Mutating a minibinder against an ankyrin repeat protein

The target was an ankyrin repeat family protein from Amygdaloideae, possibly a single domain of it. Its site was mostly helical, with a hydrophobic stretch including Leu104, Leu105, Phe108 and Ile109, a loop bearing Gly98 and Pro99, and charged residues around the edge. All structures and outcomes here were computed rather than measured, and experiments might tell a different story.

Target sequence: MATDLEDEHIVEELVQLMSEEDLELKDNEGWTALALAAQRGNIKMVECMVRKSKKILSIPTEEENMTPILHASINEHWDVVDYLYSVTPLQDLMPEKGPYGATLLRNFIIGMKFGSLPSKI

Starting binder, 88 residues: SDKERLLDLLIEVVDLLLEMLEEDEEEKEELSKEIDETLEEIKEAGGGYDPKKMKEFIERAKRIQESKSKDAPSELVQVLMEIAFYIR

The two are predicted to dock like this:
Amino acid sequence: MATDLEDEHIVEELVQLMSEEDLELKDNEGWTALALAAQRGNIKMVECMVRKSKKILSIPTEEENMTPILHASINEHWDVVDYLYSVTPLQDLMPEKGPYGATLLRNFIIGMKFGSLPSKI
Amino acid sequence: SDKERLLDLLIEVVDLLLEMLEEDEEEKEELSKEIDETLEEIKEAGGGYDPKKMKEFIERAKRIQESKSKDAPSELVQVLMEIAFYIR
Repeated sequence: MATDLEDEHIVEELVQLMSEEDLELKDNEGWTALALAAQRGNIKMVECMVRKSKKILSIPTEEENMTPILHASINEHWDVVDYLYSVTPLQDLMPEKGPYGATLLRNFIIGMKFGSLPSKI
Repeated sequence: SDKERLLDLLIEVVDLLLEMLEEDEEEKEELSKEIDETLEEIKEAGGGYDPKKMKEFIERAKRIQESKSKDAPSELVQVLMEIAFYIR
């Protein structure tokens, strides 16, 4: 994983070496690379991966059954949430087996109420 | 504020939908009525935003509710999601 140093070029190069199929793979814990990047708030990695594959936007983690945007929202990475929302078809924001995307919506609203999200005019 | 009230009302609809997943048909009917009432409150509370846009959202939500489709709950969440991102 990333160090305290900013390794944007190294991260981008690593993502460029991955195929679209590589990005779809889950690790031993059931996580895709996108889900990990979203959870950690790494906007640059998220952008790089999504430019290679849109399919990964809707792949949920195994145990949690949560898509990458939901992992970002739970961890309050609102820049990642905004980006993923802008590039994800609305129907893909919701887990296939989830509670109708209600959890994502609730987390987003809570973030707005308690000032976690940037102000908008 | 209009935003704070809208956020409270949106949470209320979300919580009613989540409750519906666990209830029998009689209780679902009562929850559906509460959802319809809350949607009207959202329409009325949206005056600080484009009234035409808010009316359009709520009319979509009400048509989804009236359809009684098996897909209606997920379709309603989608409309509520659009509202939330619109008002943020």

The binder met the site with helices 1 and 4. Its Asp8, Asp15 and Arg88 formed salt bridges with the target's Lys113, Arg106 and Asp82, respectively. Mutations always refer to the binder, and each mutant was made from and compared with the working design, the best one at that point.

The predicted outcome of L7R with L21I for engagement of the target was a loss. In helix 1, Leu7 had packed against the target's Ile109, Met112 and Lys113, whereas arginine kept only Ile109. Ile21 merely grazed target Pro99, on which leucine had rested. Either reduction in packing could have been responsible.

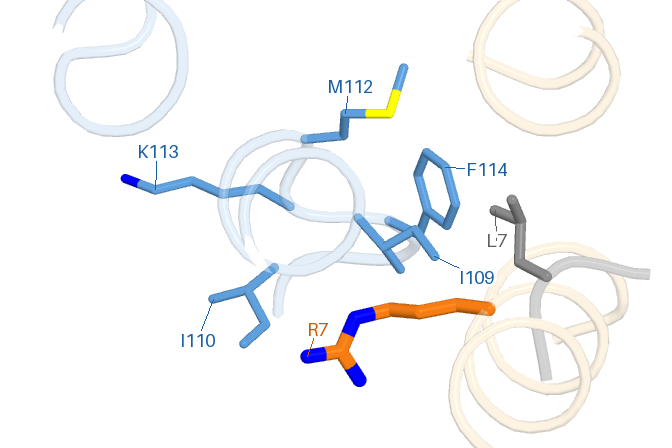
L7R near target Ile109, Met112 and Lys113, with the old side chain gray, the new one orange and target residues blue. These views use one predicted model apiece and draw its polar contacts as dashes; some don't hold up in repeat predictions, and the text doesn't count them.

Once M81L was introduced, the binder became weaker in the prediction. Met81, in helix 4, had lain against target Leu104 and Leu105. Leucine kept Leu105 and picked up Tyr85 and Phe108 but lost Leu104, so the longer, flexible methionine probably fitted this patch better.

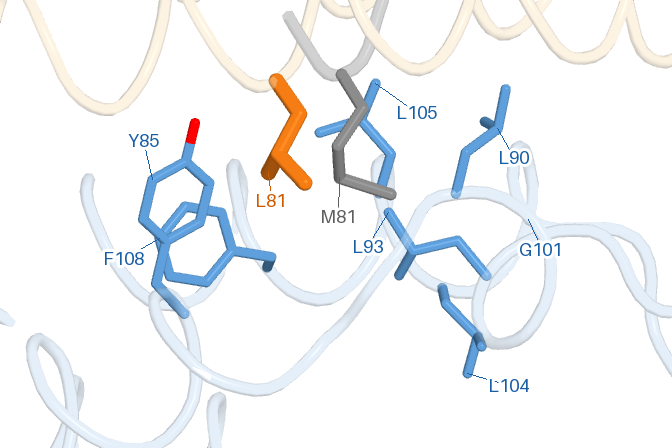
M81L among target Tyr85, Leu104, Leu105 and Phe108.

Set against the working design, V14A with L21F was computed to be better, and both were kept. Alanine gave up valine's contact with target Ala102 while retaining Leu105 and Arg106. Phe21 covered target Gly98 as well as Pro99. A flat ring suits the exposed backbone of glycine and the ring of proline, although this pair could not show which mutation helped.

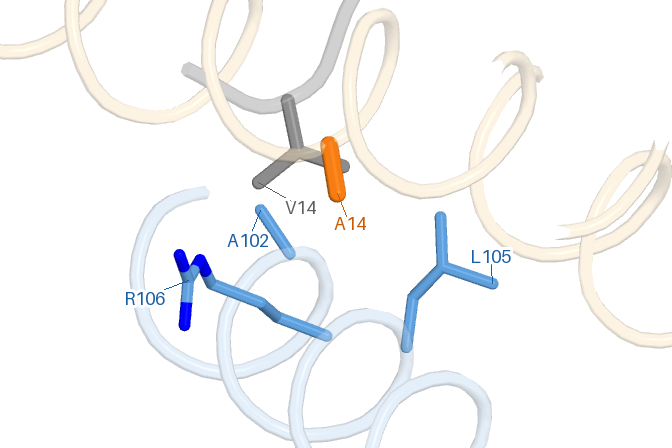
V14A beside target Ala102, Leu105 and Arg106.

For P73E, the modelled outcome was an improvement, and it was carried forward. Pro73, in helix 4, had made no lasting contact. Glutamate packed on target Pro99 and hydrogen-bonded to the backbone of Ala102, while binder Leu17 also came against Ala102. Backbone amides at the start of a helix often lack partners, which probably made this a good place for a carboxylate.

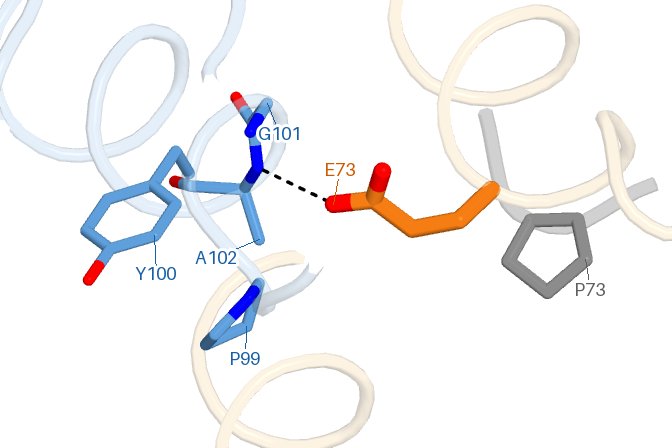
P73E beside target Pro99, Tyr100, Gly101 and Ala102.

With L10V and F21A introduced, predicted binding became much weaker. Val10, in helix 1, kept leucine's contact with target Ile109 and added Leu105, but Ala21 no longer held the Gly98 and Pro99 loop. Binder Val77 also lost target Leu90. Removing the ring seemed the likelier cause, though both positions had changed.

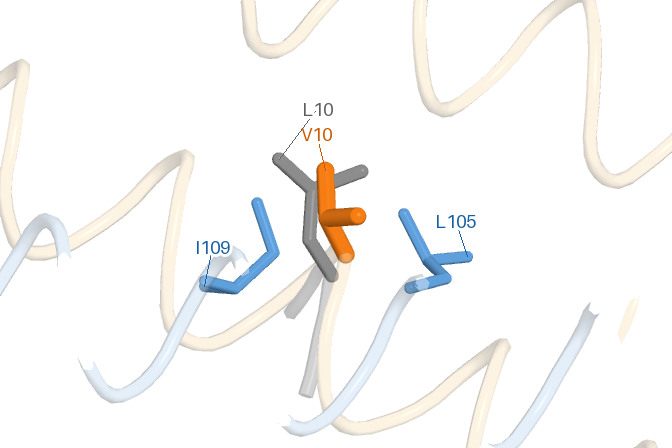
L10V near target Leu105 and Ile109.

E82D came out better in the calculation and joined the working design. Glu82, in helix 4, had no steady partner by this stage, whereas the shorter aspartate hydrogen-bonded to target Tyr85. The backbone of binder Gln78 also bonded to that tyrosine, and binder Ser74 and Ile11 gained target Gln91 and Lys113, respectively. The shorter reach apparently let the wider interface settle.

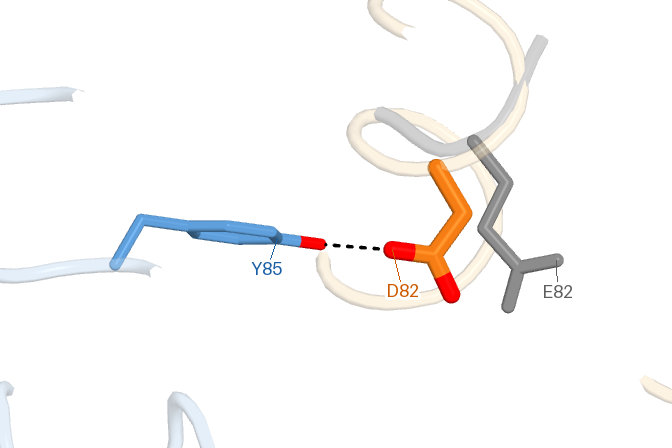
E82D next to target Tyr85.

The predicted outcome of the reversion E73P was a loss. Glutamate had been packing on target Pro99 and bonding to the backbone of both Gly101 and Ala102, and proline did neither. Binder Val77 gained target Ala102, but binder Leu17, Ser74 and Gln78 each lost packing. This supported a role for position 73 as a polar anchor.

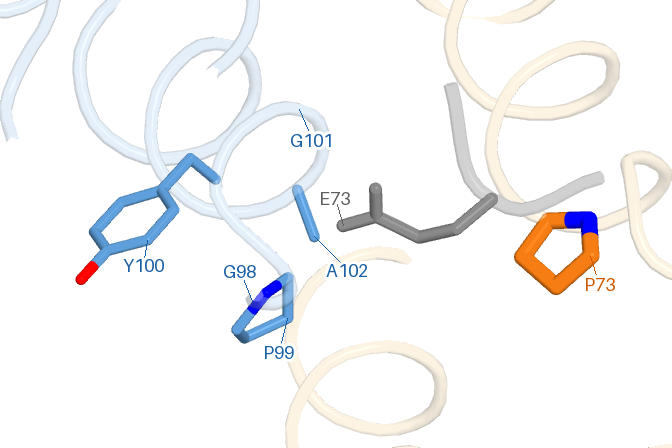
E73P beside the target segment from Gly98 to Ala102.

Once E73H was introduced, the modelled binder was neither appreciably tighter nor weaker, and Glu73 stayed. Histidine preserved the Pro99 contact and the bonds to the target backbone at Gly101 and Ala102, and added packing on Ala102. Hydrogen bonding therefore seemed to matter more here than negative charge.

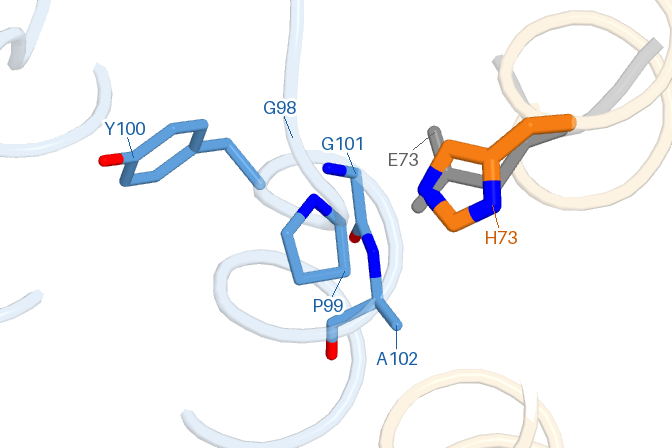
E73H beside target Pro99, Gly101 and Ala102.

Compared with the working design, V77F with D82E was predicted to be far worse. Val77, in helix 4, had packed on target Leu90 and Gly101, and phenylalanine added Leu93, Leu104 and Leu105. Glu82, however, lost the bond to target Tyr85, and the contacts that had arrived with aspartate disappeared. The ring may also have crowded the interface, but its effect was not isolated.

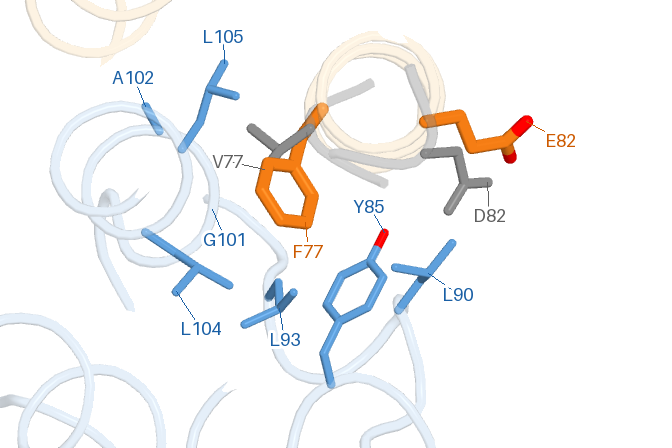
V77F and D82E with target Tyr85, Leu90, Leu93, Gly101, Leu104 and Leu105.

For V77Q with R88L, the computed outcome was a large loss. The mutant could not be placed reliably on the target, so its contacts could not be read. Glutamine put a polar group where valine had met target Leu90 and Gly101. Leucine, at the binder's terminal loop position, could not form arginine's salt bridge to target Asp82. Either might have unsettled the complex.

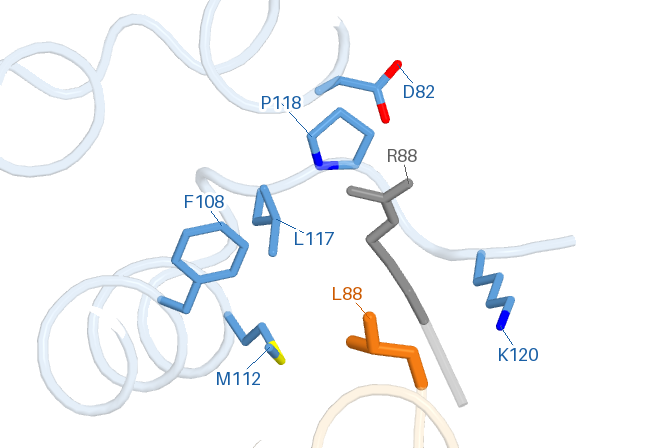
R88L near target Asp82, Phe108 and Met112.

With D82L in place, the binder was expected to bind more weakly. Leucine could not hydrogen-bond to target Tyr85 and found no stable contact instead. The contacts gained earlier by binder Ile11, Ser74 and Gln78 vanished again. As glutamate had also fallen short here, the position seemed to need both polarity and aspartate's length.

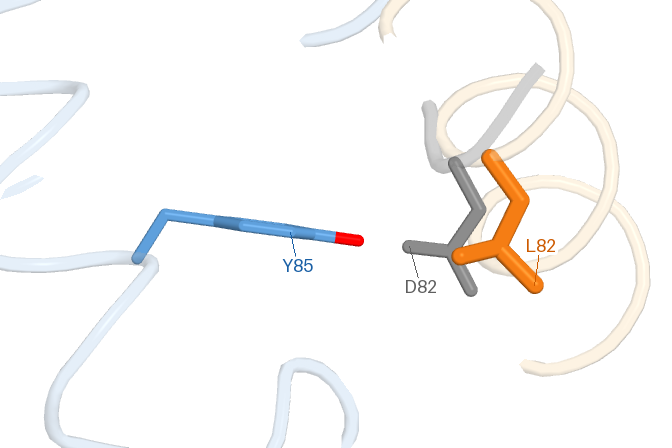
D82L next to target Tyr85.

D71A with R88Q was modelled as worse than the working design. Binder position 71, in a loop, only brushed target Gln91 with either side chain. Gln88 retained arginine's packing on target Met112 but lost the salt bridge to target Asp82, making the missing positive charge the more plausible explanation.

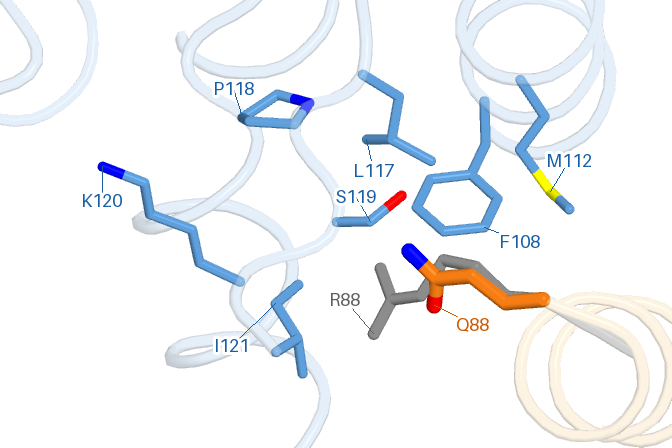
R88Q near target Phe108, Met112 and Lys120.

The predicted outcome of S74L with E75D, both in helix 4, was essentially no change, and neither was kept. Leu74 extended serine's contact with target Gln91 to Leu90 and Met94, while Asp75 lost glutamate's faint touch on Gln91. The contacts did not explain why the added packing brought no net gain.

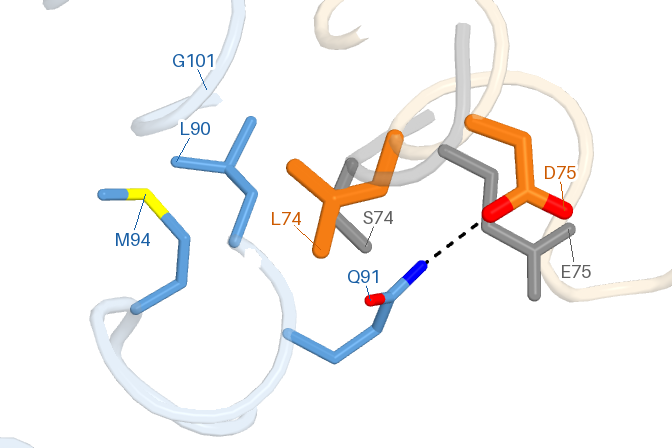
S74L and E75D near target Leu90, Gln91 and Met94.

Once A14S and F21L were introduced, computed binding became much weaker. Ser14 touched target Leu105 and Arg106 just as alanine had, though it brought a hydroxyl up against a hydrophobic side chain. Leu21 held target Pro99 but lost Gly98. Both could have contributed.

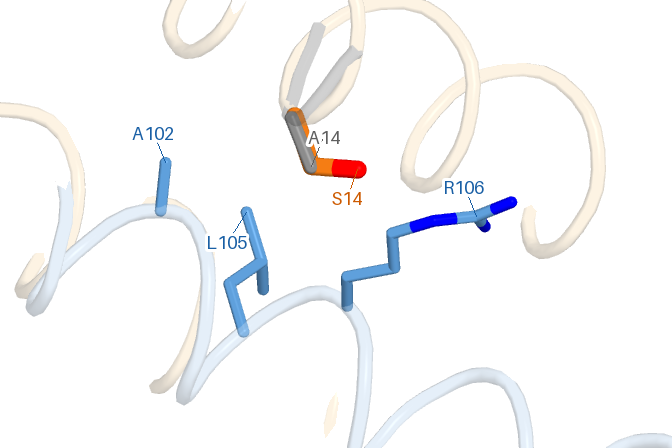
A14S beside target Ala102, Leu105 and Arg106.

On its own, F21M was predicted to be worse than the working design. Methionine kept target Pro99 but not Gly98, suggesting that a flexible hydrophobic chain could not replace the broad face of the ring.

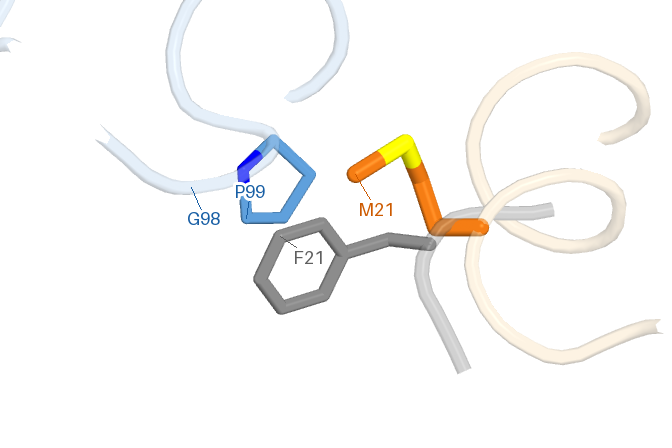
F21M against target Gly98 and Pro99.

The modelled outcome of F21I was a large loss. Isoleucine likewise reached only target Pro99. Its short, branched shape may have suited the loop even less than methionine, although their contacts did not distinguish them. Of the residues tried here, only phenylalanine had also covered Gly98.

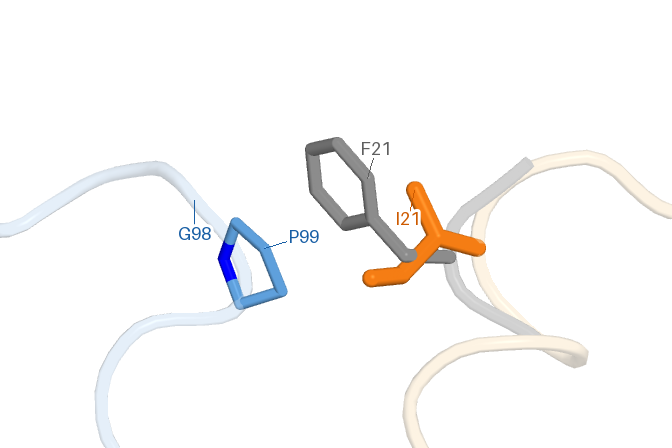
F21I against target Gly98 and Pro99.

The best design overall carried V14A, L21F, P73E and E82D. It was predicted to engage the target far better than the starting binder, with a confidently modelled interface.

Final sequence: SDKERLLDLLIEVADLLLEMFEEDEEEKEELSKEIDETLEEIKEAGGGYDPKKMKEFIERAKRIQESKSKDAESELVQVLMDIAFYIR

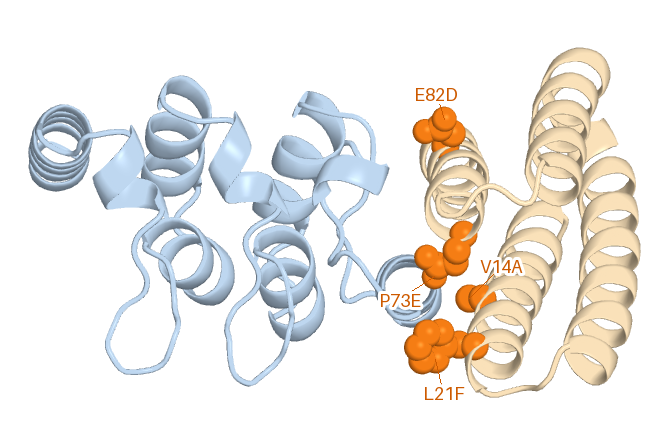
The final complex, with the target pale blue, the binder pale orange and side chains that differ from the start as orange spheres.

Taken together, the predictions favored a hydrophobic centre with well-placed polar anchors. The clearest preferences were phenylalanine at binder position 21 over target Gly98 and Pro99, glutamate or histidine at 73 for the backbone of target Gly101 and Ala102, methionine at 81 against target Leu104 and Leu105, and aspartate at 82 for target Tyr85. Paired mutants gave more tentative support to Leu7, Ala14, Val77 and the Arg88 salt bridge. Binder Ile11, Leu18, Leu80 and Phe85 supplied further packing, and Asp8 and Asp15 kept their salt bridges, but these were never varied.

The predictions argued against aliphatic side chains at binder position 21, proline at 73, leucine at 81, and glutamate or leucine at 82. Extra bulk at 74 or 77, tested only in pairs, added contacts without improving predicted binding, so fit appeared to matter more to this target than simply touching more of it.